# Tuning an antibody against tubulin-specific chaperone A

The target, tubulin-specific chaperone A from Endocarpon pusillum: MEDLQELYATAKDEFEMAAEETEKKTVYAPEDREAAREALKLLKDTYEKSLKLSSPQIAEEIRGRVSQRIRELDNANTALEESAMEG

The starting antibody Fv: VH: QVQLVQSGGGVVQPRRSLRLSCAASGFTLNSYYMHWVRQAPGKGLEWVAVIGRSRGNTYYADSVKGRFTVSRDNSKNTLYLQMNSLRAEDTSVYYCARLLLAAQFRLGGGKDGNTWGQGTLVTVSS VL: QPVLTQPPSASGSPGQRVTISCSGSSSNIGRGDVNWYQQLPGTAPKLLIYSNNKRQSGVPDRFSGSKSGTSASLAISGLQSEDEAVYYCAAQDTNPSQPFVFGGGTKLTVL

Backbone model:
């Protein structure tokens, strides 16, 4: 559970950095968006692994605490990538 | 303890080459944007180059583009600046630096977020 | 020619307040944050102010920064002799040939 919390914090920080750099049109924006995608992938892979390796009771606790936040971050990353293609 | 230690400077004739080294400790070099900045004697700071994080995209000032190459060796946690076709106007103290600005402070680094090496003098003289 | 414009010099007496201006454009200060660096003679620069107005750890509160539009300002109140240094503003820029830009530097003299 704490590993997922740290991975989420990292993925959120990477996303927010990429979003700001994309809005500001800096040279860092493409690489920062890739880093945000990679952090999100690690979070999602770790989340799925944790569900599979946990008891049903623990897996339901993990799903209840984390799934919506991951989904929201995933949607935000997709929107950011789409906005970068338009600009 | 975050630290950047530089080496490789010296006196060199025009049109020759030099490679500067910048060894990092206390952080993983390819987790941050790393810069080269130079300062001619008695003059201000001039940005030279940047290398990206794990992907390593590079950007150069027009004054050095095509002549200078920034690179790194992640196994040695060391940043390099290869300077070819040196000119008298390249005479400067060269700094490597971890320069965080704006959103980049989210990468961490706290009180050591902006760290400069000690500087290496390069003199290009006939 | 530096991308960001600073006065080449500034001066003040101990205890006074001095300000150092930094003028940029919509491609740098106008869309991003400003850092300020202090360079003492014979040393590497060090970060003084980041994110326009935040002090780096260990920097006295008599140093302050501000930003408005495409310009930024560093203010030093209660001026002390050890404040004698060169001060540089810096910002990101959208120009890929200069994605990090400095001002020309302001040499502060304490009289």
């Amino acid at each position: 559970m704490e590993d997922l919390q740290e991975l989420y914090a990292t993925a959120k920080d990477e996303f927010e950095m990429a979003a700001e750099e994309t809005e500001k049109k800096t040279v860092y924006a493409p690489e920062d968006r890739e880093a945000a995608r990679e952090a999100l992938k690690l979070l999602k892979d770790t989340y799925e692994k944790s569900l599979k390796l946990s008891s049903p009771q623990i897996a339901e606790e993990i799903r209840g605490r984390v799934s919506q936040r991951i989904r929201e971050l995933d949607n935000a990353n997709t929107a950011l990538e789409e906005s970068a293609m338009e600009g | 303890q975050v630290q950047l230690v530089q080496s490789g400077g010296g006196v060199v004739q025009p049109r020759r080459s030099l490679r500067l080294s910048c060894a990092a400790s206390g952080f993983t070099l390819n987790s941050y944007y790393m810069h080269w900045v130079r300062q001619a004697p008695g003059k201000g700071l001039e940005w030279v180059a940047v290398i990206g994080r794990s992907r390593g995209n590079t950007y150069y000032a027009d004054s050095v583009k095509g002549r200078f190459t920034v690179s790194r060796d992640n196994s040695k946690n060391t940043l390099y600046l290869q300077m070819n076709s040196l000119r008298a106007e390249d005479t400067s103290v060269y700094y490597c630096a971890r320069l965080l600005l704006a959103a980049q402070f989210r990468l961490g680094g706290g009180k050591d977020g902006n760290t400069w090496g000690q500087g290496t003098l390069v003199t290009v003289s006939s | 020619q530096p991308v960001l414009t600073q006065p080449p010099s500034a001066s003040g007496s101990p205890g006074q307040r001095v300000t150092i201006s930094c003028s940029g454009s919509s491609s740098n200060i106008g869309r991003g944050d400003v850092n300020w660096y202090q360079q003492l003679p014979g040393t590497a620069p060090k970060l003084l102010i980041y994110s326009n107005n935040k002090r780096q750890s260990g920097v006295p509160d008599r140093f302050s920064g501000s930003k408005s539009g495409t310009s930024a300002s560093l203010a030093i109140s209660g001026l002390q002799s050890e404040d004698e240094a060169v001060y540089y503003c810096a910002a990101q820029d959208t120009n890929p040939s200069q994605p990090f830009v400095f001002g020309g530097g302001t040499k502060l003299t304490v009289l």

Binder residues are labelled HC (heavy chain) or LC (light chain) and numbered sequentially along each chain. Residues without a chain label belong to the target.

The site comprised two acid-rich helical stretches and the loop between them, Lys25 to Val27. Met17, Val27 and Tyr28 offered hydrophobic surface among the charges. The starting antibody's CDR-H1 and CDR-H2 loops faced the stretch from Val27 to Glu34, CDR-H3 lay over Met17, and the light chain covered the connecting loop.

Each candidate was compared with the template, meaning the best design so far. All structures and outcomes here were computed, not measured, and real binding may differ.

## HC tyrosine 33 to glutamate, LC phenylalanine 100 to isoleucine

The predicted call on this pair: far worse. HC Tyr33, in CDR-H1, had packed against Tyr28 and Asp32 and hydrogen-bonded to Asp32 and the Tyr28 backbone. LC Phe100, in CDR-L3, had only grazed Tyr28. The candidate could not be placed reliably, but trading an aromatic ring for a negative charge beside Asp32 was a plausible cause.

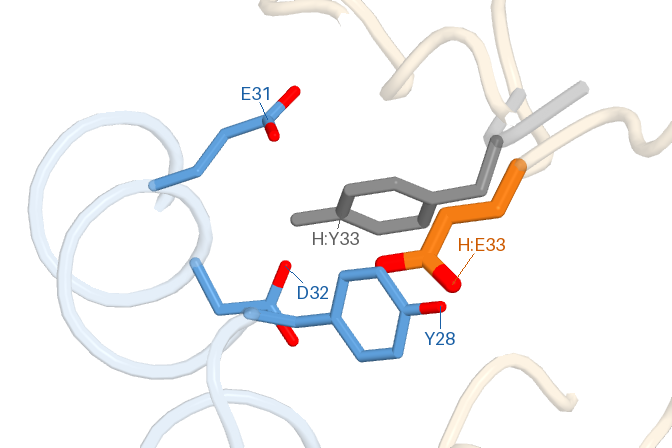
HC tyrosine 33 to glutamate near Tyr28, Glu31 and Asp32, with the old side chain gray, the new one orange and target residues blue. The close-ups each come from a single predicted structure, whose polar contacts are dashed; a bond that most other predictions lack is treated as absent in the text.

## HC arginine 53 to asparagine, HC alanine 102 to valine

These substitutions were likely a major setback. HC Arg53, in CDR-H2, had formed salt bridges with Glu14 and Asp32, linking both helical stretches, while its backbone hydrogen-bonded to Glu31. HC Ala102, in CDR-H3, had merely brushed Glu20 and Lys24. No dependable pose emerged, perhaps because short, neutral asparagine could not replace those bridges.

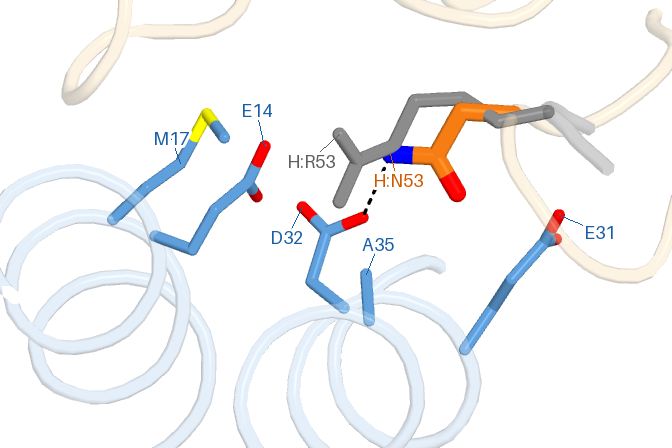
HC arginine 53 to asparagine near Glu14, Glu31 and Asp32.

## HC arginine 53 to isoleucine, LC threonine 94 to glutamine

Our model suggested that this pair hindered recognition of the target. Isoleucine had no charge to offer Glu14 and Asp32, and the CDR-L3 substitution replaced a threonine that had rested against Lys25. The pose was too uncertain to show which mattered more.

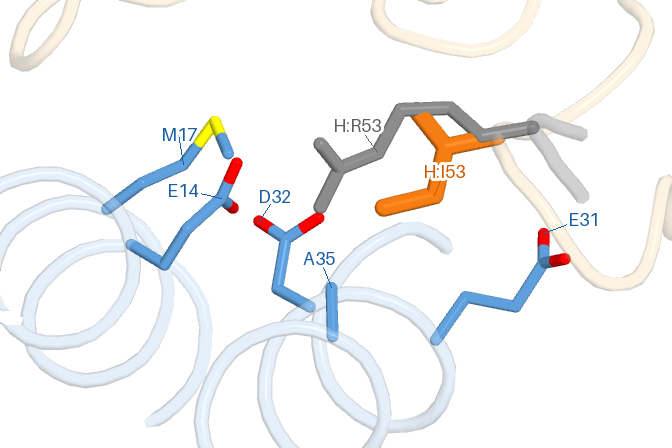
HC arginine 53 to isoleucine near Glu14, Glu31 and Asp32.

## HC arginine 53 to asparagine, LC proline 96 to lysine

The computed call: far worse, with no trustworthy pose. LC Pro96 had made only glancing contact with Val27, though it may have shaped CDR-L3. Asparagine at HC 53 had now fared badly with two different partners, casting suspicion on the missing arginine.

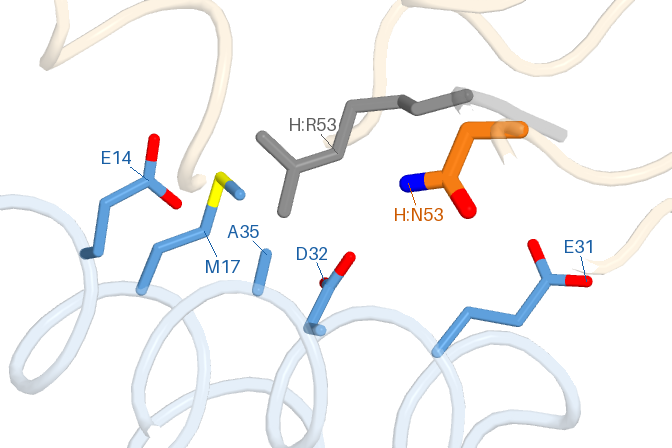
HC arginine 53 to asparagine, with Glu14, Met17 and Asp32 nearby.

## HC serine 54 to aspartate, LC phenylalanine 100 to histidine

This combination was likely a large improvement, and it became the template. HC Asp54 kept serine's backbone hydrogen bond to Glu31, while LC His100 had no steady contact where phenylalanine had grazed Tyr28.

The gains appeared elsewhere: HC Val50 packed against Tyr28, HC Leu101 against Glu21, and HC Arg55 formed a salt bridge with Glu38. Meanwhile, HC Arg106 lost its bridge to Glu16 and HC Leu107 left Met17. The loops may have settled differently, but neither substitution's own contacts explained the result.

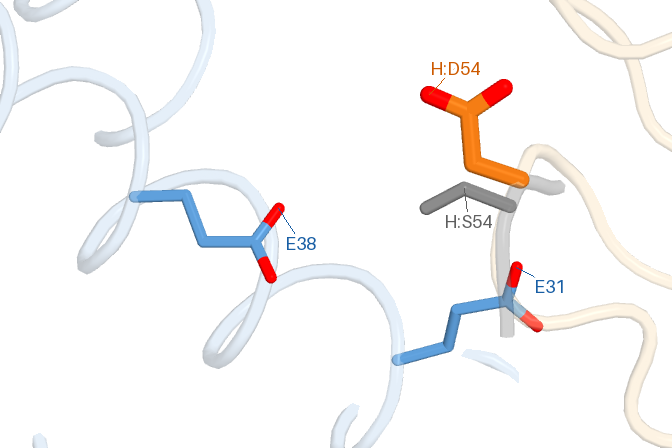
HC serine 54 to aspartate near Glu31 and Glu38.

## HC tyrosine 33 to leucine, HC leucine 107 to lysine

Our model suggested that these changes weakened recognition. HC Leu33 still packed against Tyr28 but lost tyrosine's hydrogen bonds and its contact with Asp32. In CDR-H3, HC Lys107 kept leucine's packing against Asp13 and added a salt bridge to it. Elsewhere, HC Val50 and HC Leu101 came away from Tyr28. The new charge pair apparently could not offset these losses.

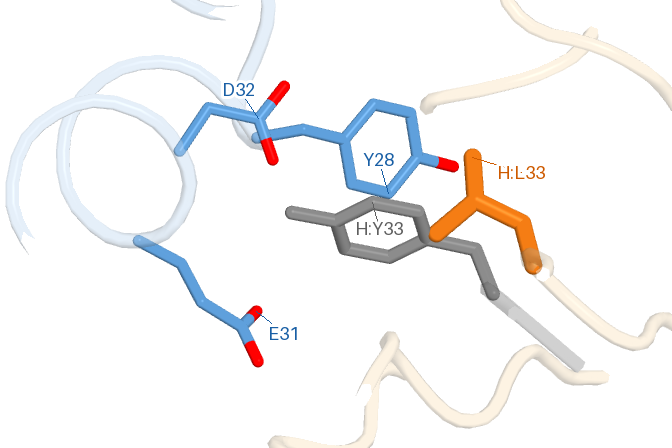
HC tyrosine 33 to leucine near Tyr28, Glu31 and Asp32.

## HC arginine 53 to proline, HC alanine 103 to leucine

The predicted call here: far worse. Proline has neither arginine's charge nor a backbone NH to donate, and leucine added bulk where HC Ala103 had sat against Met17. Either could have disrupted the fit, but there was no reliable pose to inspect.

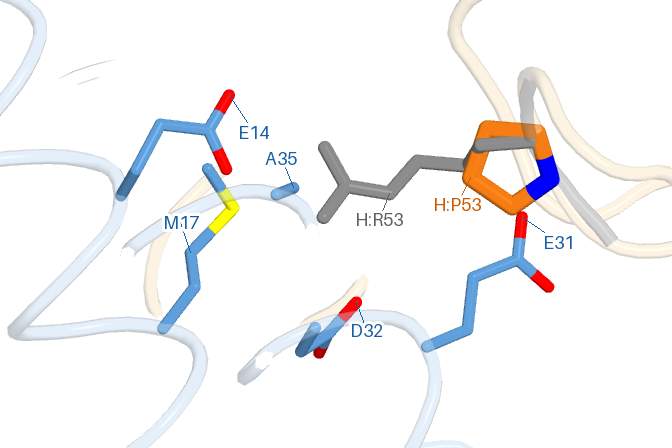
HC arginine 53 to proline, overlaid on the template's pose near Glu14, Glu31 and Asp32.

## HC tyrosine 33 to glycine, HC arginine 55 to leucine

This pair was likely a severe setback. Glycine kept none of tyrosine's steady contacts with Tyr28 and Asp32. In CDR-H2, HC Leu55 still packed against Glu31 and Glu34, but lost arginine's salt bridges to Glu34 and Glu38 and its backbone hydrogen bond to Glu31. Both substitutions removed polar contacts, so both may have contributed.

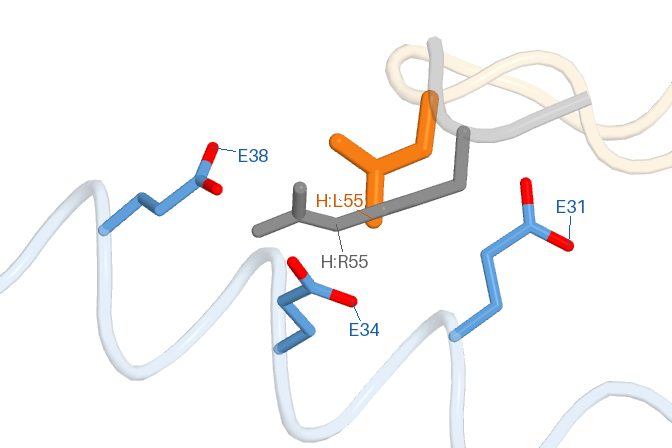
HC arginine 55 to leucine near Glu31, Glu34 and Glu38.

## HC tyrosine 33 to leucine, LC proline 96 to serine

Our model suggested that this candidate recognized the target much less well, and its placement was uncertain. Leucine again removed the hydroxyl of HC Tyr33, while serine may have loosened CDR-L3 beside Val27. It fared worse than the earlier HC Leu33 candidate, so the accompanying substitutions seemed to matter too.

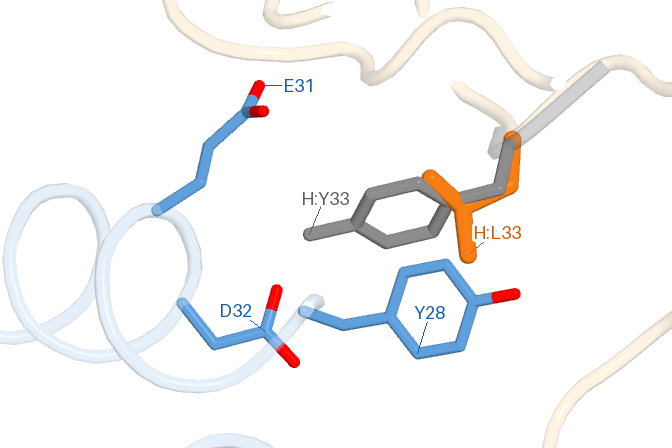
HC tyrosine 33 to leucine, overlaid on the template's pose near Tyr28 and Asp32.

## HC asparagine 57 to arginine, LC arginine 31 to phenylalanine

The computed call: no real difference, so the template stayed. In CDR-H2, asparagine had only brushed Glu31, whereas HC Arg57 packed against it, hydrogen-bonded to it through the backbone and formed a salt bridge with Glu34. In CDR-L1, LC Phe31 packed against Lys24 and Thr26, replacing arginine's faint contacts with Glu23 through Lys25. Losses elsewhere, including HC Val50 against Tyr28 and LC Gln92 against Thr26, may have cancelled these gains.

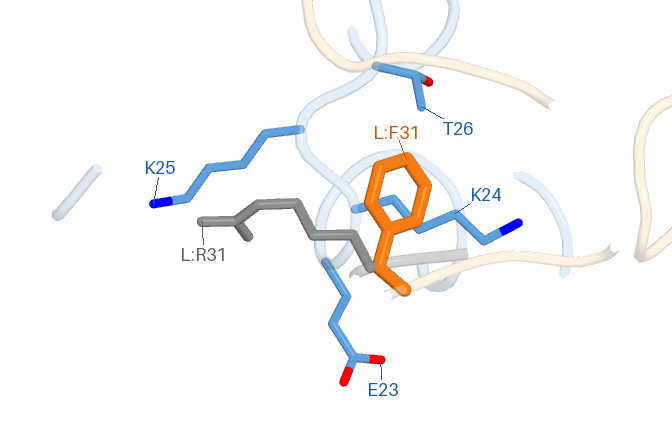
LC arginine 31 to phenylalanine near Glu23, Lys24, Lys25 and Thr26.

## HC arginine 53 to glycine, HC tyrosine 59 to methionine

These substitutions were likely a major step backward. HC Gly53 lost the bridges to Glu14 and Asp32 and only grazed Glu31. HC Met59, also in CDR-H2, packed against Val27 and Tyr28 but lacked tyrosine's hydrogen bond to the Val27 backbone. HC Tyr33 and HC Arg55 lost hydrogen bonds too, suggesting that the surrounding network had loosened.

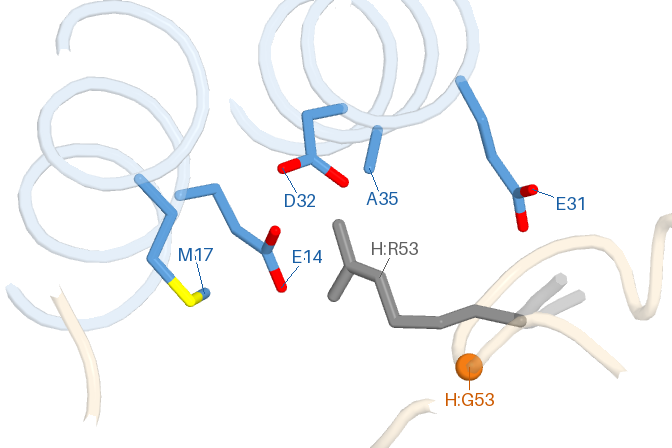
HC arginine 53 to glycine near Glu14, Glu31 and Asp32.

## HC tyrosine 33 to alanine, HC arginine 53 to valine

Our model suggested that this pair greatly hindered recognition, and it found no convincing pose. Both original side chains had engaged Asp32. Their small, nonpolar replacements could supply neither a hydrogen bond nor a counter-charge, probably leaving that acid without a partner.

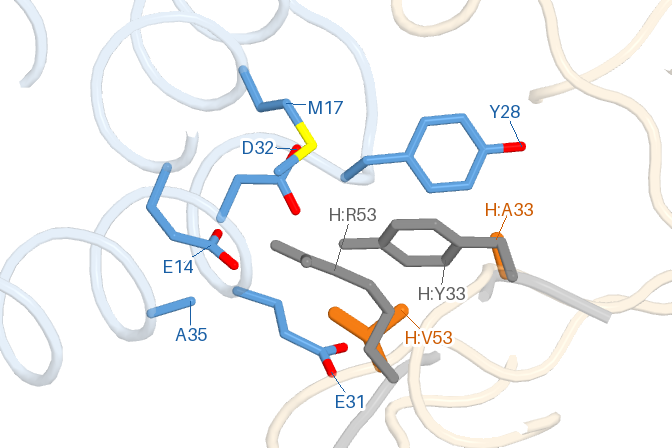
HC tyrosine 33 to alanine and HC arginine 53 to valine, overlaid on the template's pose near Glu14, Tyr28 and Asp32.

## HC phenylalanine 105 to leucine, LC glutamine 92 to glutamate

The predicted call: better, making this the new template. HC 105, in CDR-H3, had no steady target contact before or after. In CDR-L3, LC Glu92 kept glutamine's packing against Thr26 and Tyr28, and exchanged hydrogen bonds to Glu21 and Lys24 for a salt bridge with Lys24.

That bridge may have helped, although the glutamate was never tested alone. It also sat near the like charge of Glu21, while HC Asp54 drew close to Glu38. HC Arg55 lost its bridge to Glu38, and HC Val50 left Tyr28.

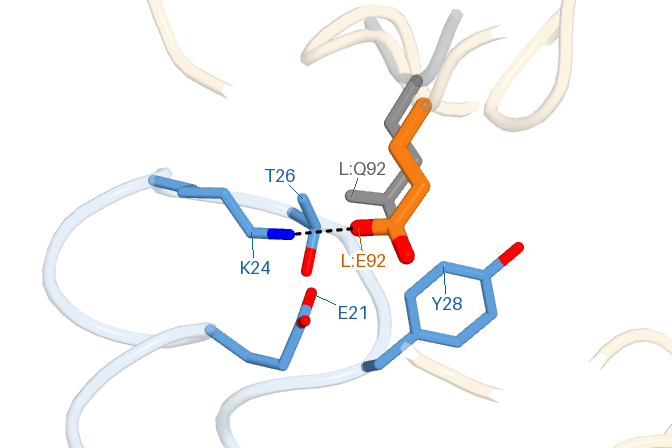
LC glutamine 92 to glutamate near Glu21, Lys24, Thr26 and Tyr28.

## HC asparagine 30 to serine, HC asparagine 114 to aspartate

This pair was likely a wash and was not kept. Neither position, in CDR-H1 and CDR-H3 respectively, touched the target steadily before or after, consistent with the lack of effect.

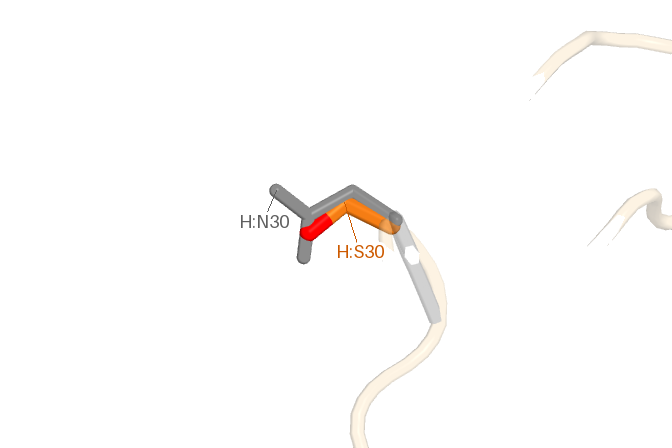
HC asparagine 30 to serine, with no target residue close enough to be drawn.

## LC arginine 31 to threonine, LC glycine 32 to isoleucine

Our model suggested that these CDR-L1 substitutions left recognition essentially unchanged, so the template stayed. Both old residues had only skimmed Lys24. LC Thr31 now made a backbone hydrogen bond to it, and LC Ile32 packed against it. However, LC Glu92 lost its bridge to that lysine and LC Thr94 left Lys25, so one set of contacts seemed to replace another.

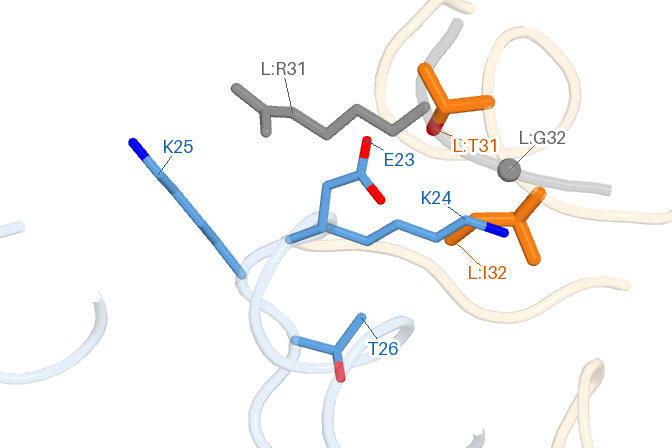
LC arginine 31 to threonine and LC glycine 32 to isoleucine near Glu23, Lys24, Lys25 and Thr26.

## The final design and what the target favors

The best design overall: VH: QVQLVQSGGGVVQPRRSLRLSCAASGFTLNSYYMHWVRQAPGKGLEWVAVIGRDRGNTYYADSVKGRFTVSRDNSKNTLYLQMNSLRAEDTSVYYCARLLLAAQLRLGGGKDGNTWGQGTLVTVSS VL: QPVLTQPPSASGSPGQRVTISCSGSSSNIGRGDVNWYQQLPGTAPKLLIYSNNKRQSGVPDRFSGSKSGTSASLAISGLQSEDEAVYYCAAEDTNPSQPHVFGGGTKLTVL

It carried HC serine 54 to aspartate, HC phenylalanine 105 to leucine, LC glutamine 92 to glutamate and LC phenylalanine 100 to histidine. It was predicted to be far better than the start, with a confidently modelled interface.

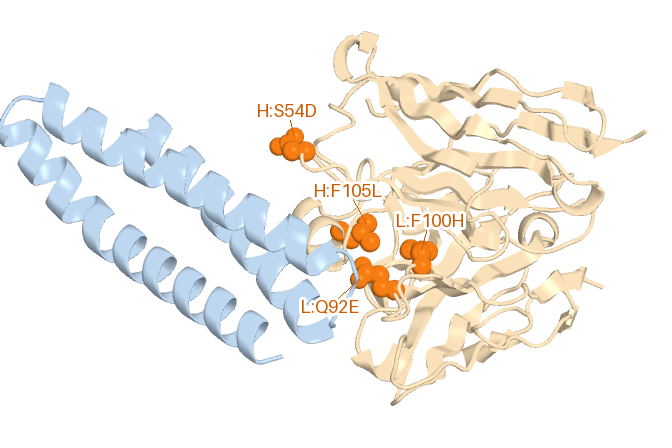
The final complex, with the target pale blue, the binder pale orange and side chains that differ from the start as orange spheres.

The predictions favored a long, positive side chain at HC 53 to bridge Glu14 and Asp32, and a hydrogen-bonding aromatic at HC 33 to engage Tyr28 and Asp32. Every candidate that replaced this arginine or tyrosine fared worse, though each carried a second substitution.

Around that core, the favored design held Glu31 through the backbone of HC 53 to 56. It covered Val27 with HC Tyr59 and LC Pro99, Tyr28 with HC Leu101, and Met17 with HC Ala103 and HC Gln104. Charges were paired locally, HC Arg106 with Glu20 and LC Glu92 with Lys24, and HC Asp54 and LC His100 were favored as a pair.

The predictions argued against small, aliphatic or acidic residues at HC 33 and uncharged ones at HC 53. Extra contacts from CDR-L1 or HC 57 brought no expected gain in the combinations tried, where existing contacts gave way as the new ones formed.